Predicted effects of mutations in a minibinder against a pRiA4b Orf3-like protein

The target was a bacterial plasmid pRiA4b Orf3-like domain-containing protein.

Target sequence: MTDQTYVFTAELVGFLGVRRTITIRDDMTLVDLHYALQSALDWDDDHLYAFWLDGSFWASDDGHYMHPYHAASVDPPGKSACARLRDLGLTEGQQIAYEFDFERQWRVLLQLREIRAEAGSAVARCIEREGTPPPQYDGVAFDEDEASAQATVEFTALTYDEADAA

Starting minibinder: MSEIERQRRALVKIFKWVLEPFGLDVSDEDLRAVFPDEFLENPELRLDDEFLDRLMERLREKGVKDPKILRKLRPHARSFFIGLERR

Here is the predicted structure of the unmutated complex.
Amino acid sequence: MTDQTYVFTAELVGFLGVRRTITIRDDMTLVDLHYALQSALDWDDDHLYAFWLDGSFWASDDGHYMHPYHAASVDPPGKSACARLRDLGLTEGQQIAYEFDFERQWRVLLQLREIRAEAGSAVARCIEREGTPPPQYDGVAFDEDEASAQATVEFTALTYDEADAA
Amino acid sequence: MSEIERQRRALVKIFKWVLEPFGLDVSDEDLRAVFPDEFLENPELRLDDEFLDRLMERLREKGVKDPKILRKLRPHARSFFIGLERR
């Protein structure tokens, strides 16, 4: 089988105009797609995540691919994000849901826009960036001693980016 | 393997992973002690503040001494427990 390149558009749910376009070879995994999304959105990879291949967050209890450690923790074991993209039966136009951090619920809707017959690079790439995502964490109070670059925000989640904007 | 033991093994892997960027290398044996049976048998209490405080204290006892690291880990632990309870 000849390697193919999948081209995904990614939209951050709830934040109009925050979009990314990612290319990734079909012999790479959903873990690799997760890393590409983390990089494209400037998130630290420090939480669990899941993908739903039908584009519907939590539509069924058994319809998703999870962080490998999460998949290993349930009984019976869940589907791991270590699955290769070529083995998932994806088609052009297919929408895939991705959630990172189940408390903050960072949600991304992916669409497989194009399957290119020839692969270029063996490295996943963000080839288009539109819009600035919100910061991954806001209202980090334990930085008070350090007077963080985010300003000394006391009351939550509120002003580190707004203070920077001011 | 019991469901509780499976969860303990997963939590040990998760916390080793989360602690690595801080330069902390807490042993598997020490991390297993952070998640005793009574903690794992009461999943409904894992999001309770008192339960999370005791979790942070057990991490402190196993070498995670920096209060700034513990304050960051507390909300991460909440996120992990929410995820582990969803299927």

All structures were generated by modelling, and all effects on binding were predicted from them rather than measured.

1. The first mutant carried K68E, in helix 5 of the binder, where the lysine had grazed target F142 and D145. This sequence was predicted to bind with unchanged tightness, and the starting design remained the parent. The glutamate found no steady partner, suggesting that the position was too peripheral for its charge to matter.

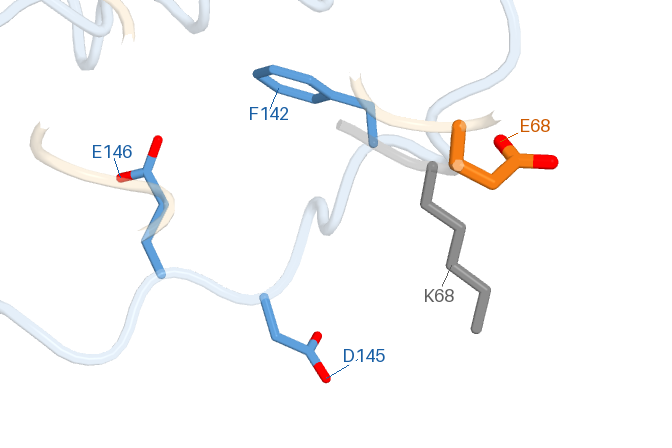
K68E beside target F142, D145 and E146, with the old side chain in gray, the new one in orange and target residues in blue. These views use one predicted model apiece and draw its polar contacts as dashes; some don't hold up in repeat predictions, and the text doesn't count them.

2. R6N replaced a helix 1 arginine that lay against target residues A72 to D75 and formed a salt bridge with D75. The mutation had essentially no computed effect and was not retained. Asparagine touched only target S73, so the salt bridge apparently contributed little.

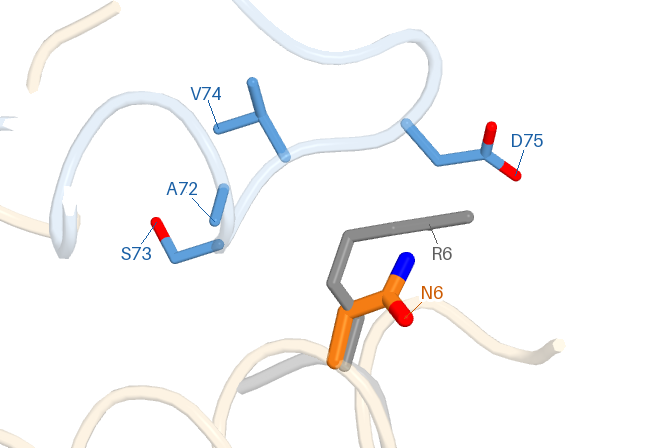
R6N near target A72, S73, V74 and D75, with the old binder superposed on the new pose.

3. K68N put a neutral amide in place of the lysine that skimmed target F142 and D145. With this mutation, the binder was expected to bind as before, and the parent was kept. Asparagine rested on target F142, but the position seemed indifferent to all three side chains tested.

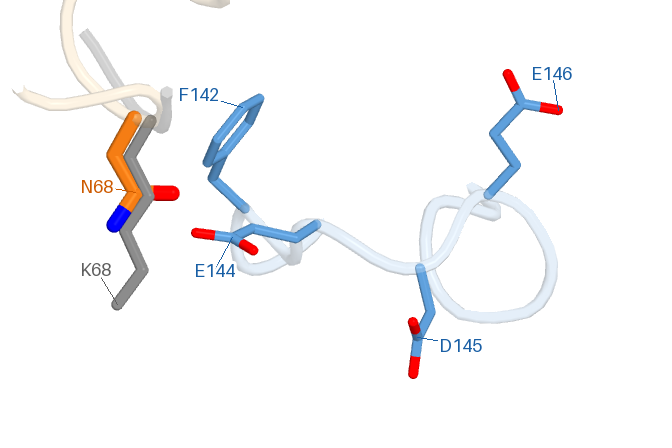
K68N alongside target F142, E144, D145 and E146.

4. I14M exchanged a helix 1 isoleucine that leaned on target Y69. The resulting sequence was predicted to bind more loosely and was set aside. It could not be placed reliably on the target, leaving its contacts unknown. The site may have required the particular branched shape of isoleucine, beyond simple hydrophobicity.

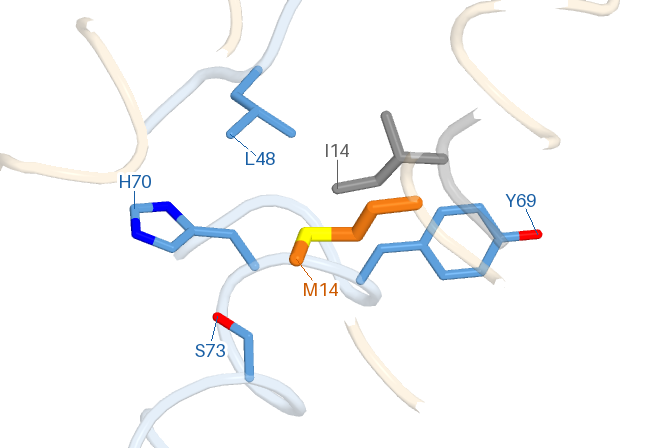
I14M superposed on the parent's pose, near target L48, Y69, H70 and S73.

5. P75R replaced a helix 5 proline that had only marginal contact with target E103. The predicted effect was strongly favorable, and the mutant became the parent. Arginine lay against target H47 and F142 and formed salt bridges with D101 and E103. The binder shifted, its K72 pairing with target D45 and its F80 engaging target H70, while its R6 and W17 lost some contacts. The gain plausibly came from placing positive charge among acidic residues, and perhaps also from removing a proline from a helix.

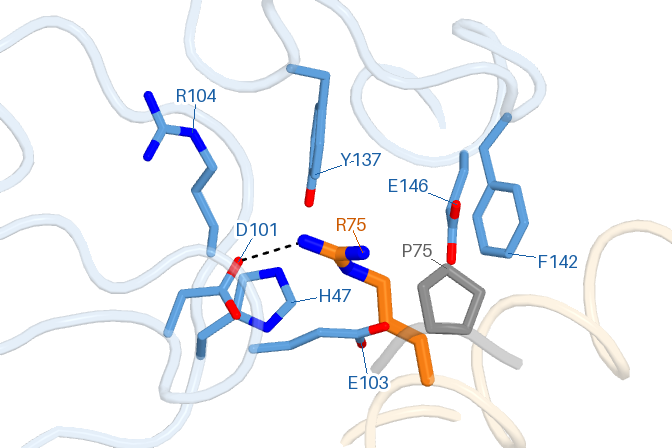
P75R among target H47, D101, E103 and F142.

6. In E3K+R86Y, the original glutamate had brushed target S73 and D75, and the arginine had rested on target W58, near the like charge of target R107. With both mutations, modelled binding was looser, and neither was kept. The new lysine had no stable contact, while the tyrosine met target W58 and F102. The pose moved and binder L84 left target H70, which may have contributed, although the two mutations could not be judged separately.

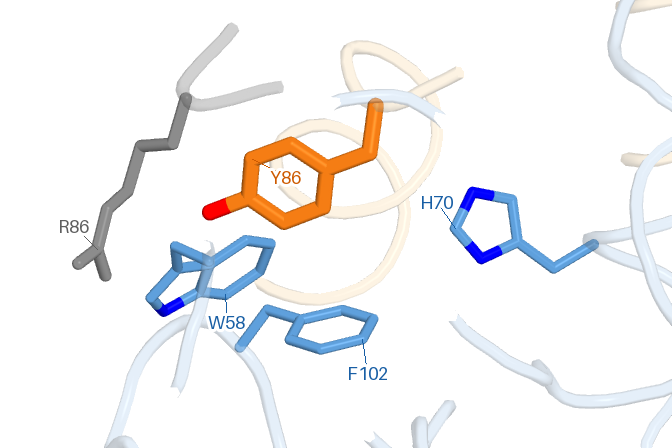
R86Y near target W58, H70 and F102, with the old binder superposed on the new pose.

7. Q7S+A10K altered two helix 1 residues that both sat against target S73. The sequence containing them was predicted to bind far more loosely and was discarded. No reliable binding arrangement emerged. A long lysine may not have fitted where alanine did, but loss of the glutamine contact was also a possible cause.

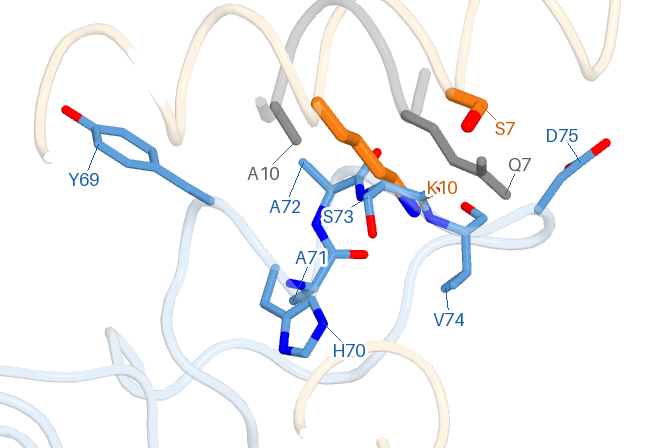
Q7S+A10K superposed on the parent's pose, beside target residues Y69 to D75.

8. R78H changed a helix 5 arginine that lay along target E103 and formed a salt bridge with it. The computed effect was unfavorable, so the arginine stayed. Histidine still touched target E103 but offered a hydrogen bond in place of the ion pair, and binder K72 lost its bridge to target D45. This acidic surface probably preferred a full positive charge to a mostly neutral ring.

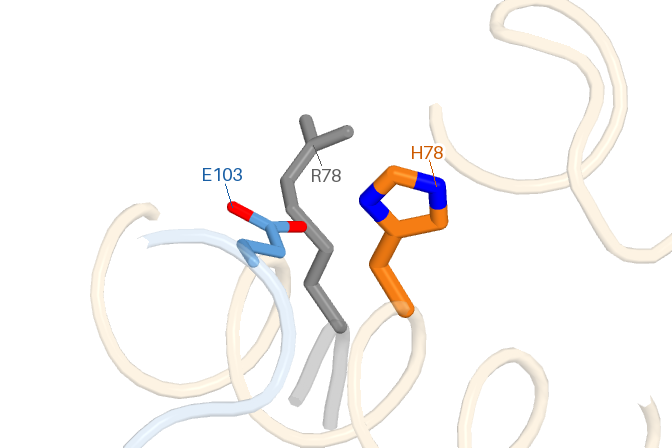
R78H next to target E103.

9. W17E+P21R replaced two helix 1 residues: a tryptophan contacting target D46, H47 and H67, and a proline just reaching target T152 and V153. With this pair in place, the binder was predicted to bind more tightly, and it became the parent, still carrying P75R. The new contacts were faint, with the glutamate near target Y69 and the arginine near target Y35 and D45. However, binder K72 switched from target D45 to D46, and binder R75 also formed a salt bridge there. The benefit may therefore have been indirect, and it could not be assigned to either mutation.

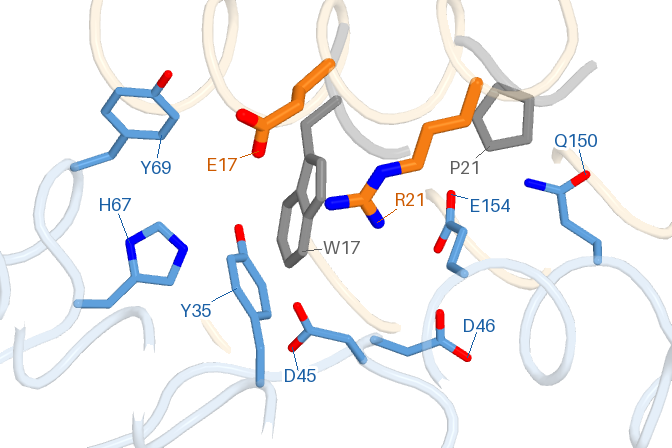
W17E+P21R with target Y35, D45, D46, H67 and Y69.

10. K13V+I14V shortened two neighboring helix 1 side chains that both pressed on target Y69. This sequence bound far more loosely in the predictions and was dropped. Binder V13 kept contact with that tyrosine, whereas V14 scarcely reached it. Binder K72 and R75 also lost their bridges to target D46, suggesting that changes in helix 1 could alter how helix 5 was seated.

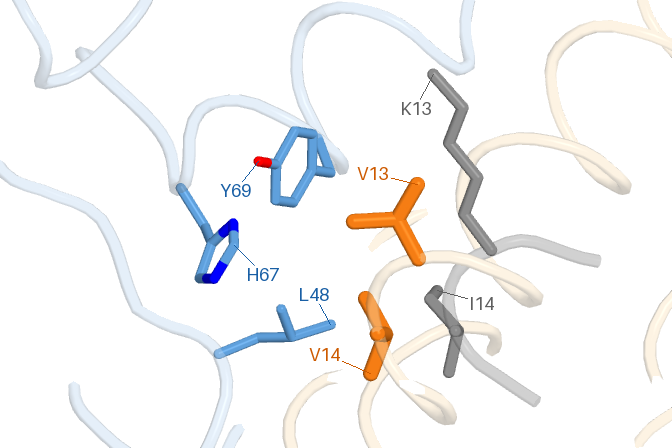
K13V+I14V beside target L48, H67 and Y69.

11. I14V alone removed one carbon from the isoleucine facing target Y69. Its predicted effect was strongly unfavorable, and the parent stood. Valine still met that tyrosine, but the bridges to target D46 again disappeared. I14V was thus sufficient for a large loss without K13V. Together with I14M, this pointed to a need for both the size and the shape of isoleucine.

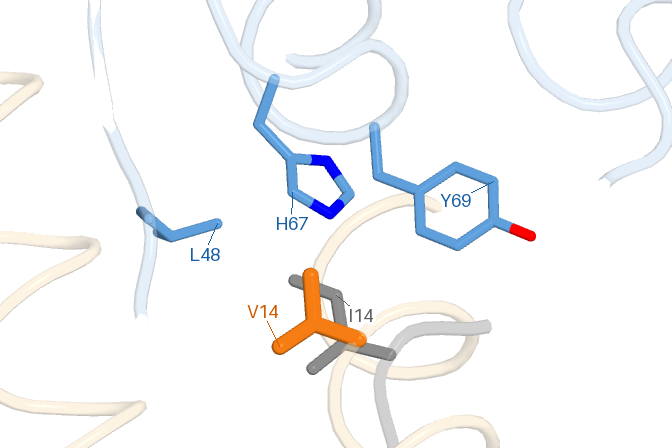
I14V beside target L48, H67 and Y69.

12. R6E+R87L removed two arginines, one touching target S73 and D75 and the other, at the binder's C-terminus, touching target M66 and V74. Once both were replaced, the binder was expected to bind more loosely, and the pair was not adopted. The glutamate only grazed target A72 and S73, while the leucine settled among target A50, W58, H64, M66, H70 and F102. The pose shifted and the bridges to target D46 broke. Reduced positive charge against an acidic target may have outweighed the added packing, though neither mutation was tested alone.

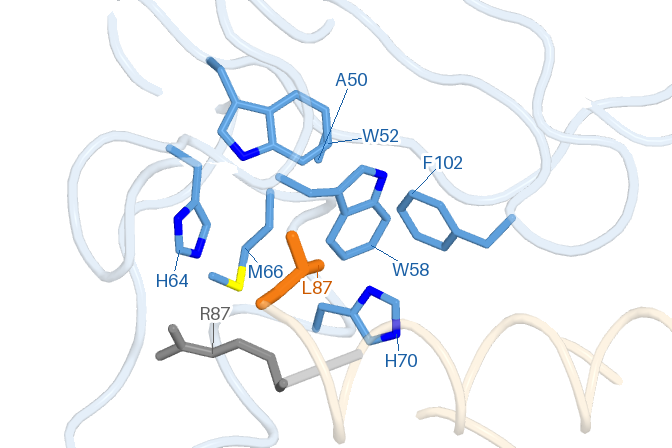
R87L among target A50, W58, H64, M66, H70 and F102.

13. R71Y replaced a helix 5 arginine in glancing contact with target E146. The sequence containing it was predicted to bind more loosely and was not carried forward. Tyrosine lay on target F142, and a few contacts appeared elsewhere, but binder K72 and R75 no longer paired with target D46. The aromatic contact apparently did not compensate for the lost electrostatic attraction.

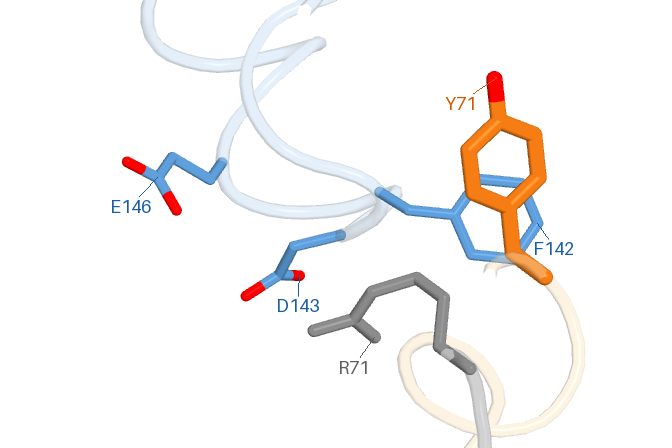
R71Y near target F142, D143 and E146.

14. I14V+R21Y changed the isoleucine on target Y69 together with the arginine at the edge of target Y35 and D45. The modelled effect was strongly unfavorable, and the parent was retained. In a shifted pose, valine still touched target Y69, while the new tyrosine had no lasting partner. I14V could have accounted for the loss by itself, so the effect of R21Y remained unclear.

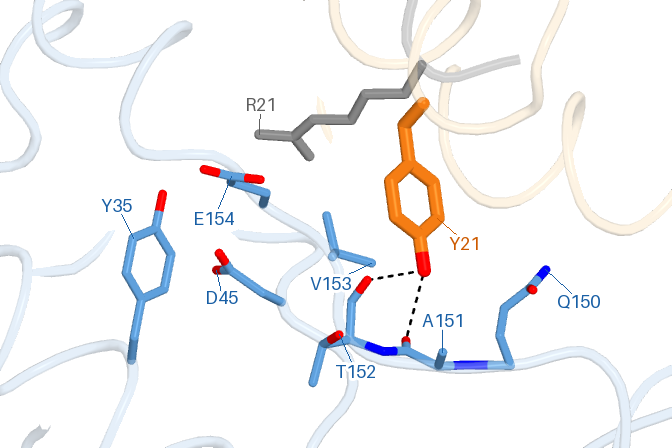
R21Y with target Y35, D45 and residues Q150 to E154.

15. F22L altered a helix 1 phenylalanine that had no persistent contact with the target. With leucine there, the binder was predicted to bind far more loosely, so phenylalanine was kept. Leucine likewise lacked a steady partner, but the pose moved, and target D46 paired with binder R21 instead of K72 and R75. Direct contacts did not explain the result; the phenylalanine may have supported the binder's own fold.

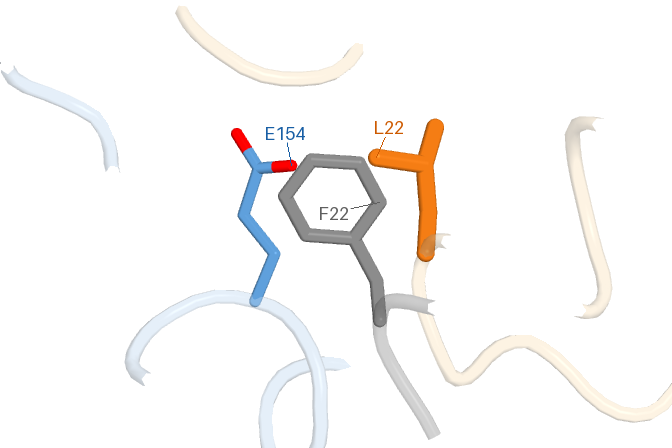
F22L and target E154, with the old binder superposed on the new pose.

16. G83Y replaced a helix 5 glycine that lightly contacted target H70 and F102. This sequence was predicted to bind more tightly and became the parent. Tyrosine nestled among target W58, H64, M66, H70 and F102 and formed a hydrogen bond with H64. Binder R86 moved away from target W58 and R107 and hydrogen-bonded to the backbone of target F102. The ring probably filled a largely aromatic hollow that glycine had left open.

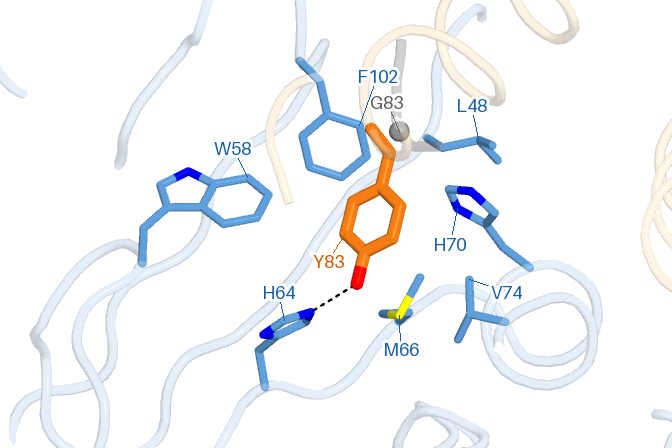
G83Y among target W58, H64, M66, H70 and F102.

The best design overall carried W17E+P21R+P75R+G83Y. It was predicted to bind far more tightly than the starting design, and its interface was modelled with confidence.

Final sequence: MSEIERQRRALVKIFKEVLERFGLDVSDEDLRAVFPDEFLENPELRLDDEFLDRLMERLREKGVKDPKILRKLRRHARSFFIYLERR

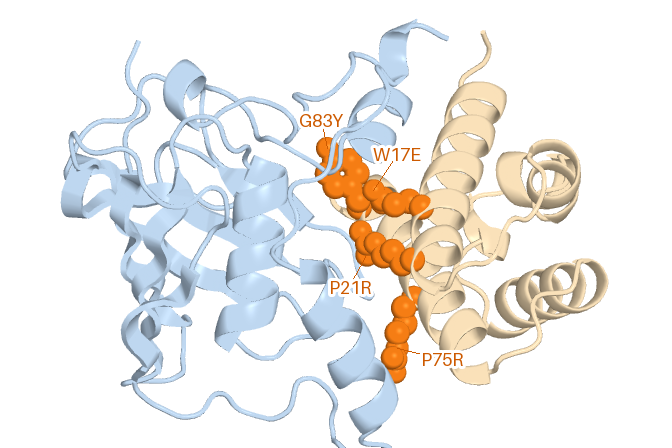
The final complex, with the target in pale blue, the binder in pale orange and the side chains that differ from the start as orange spheres.

Taken together, the predictions favored a binder that presented positive charge from helix 5 to the target's acidic loops. Arginine at binder position 75 gave the clearest gain and, with K72, ultimately paired with target D46, an arrangement lost in several weaker mutants. Arginine was also preferred at position 78, opposite target E103, and at position 71. Further along the helix, tyrosine at position 83 suited the hollow around target W58, H64 and F102, flanked by binder F80 and I82. In helix 1, the predictions favored isoleucine at position 14 against target L48, Y69 and H70, phenylalanine at position 22, and E17 with R21 as a pair.

The predictions argued against valine or methionine at binder position 14, leucine at 22, proline at 75, and Q7S+A10K opposite target S73. Mutants that traded binder R71, R86 or R87 for aromatic or aliphatic residues also fared worse despite added packing, although the latter two each carried a second mutation. Tolerance was seen at position 68, which accepted glutamate or asparagine, and at position 6, which accepted asparagine.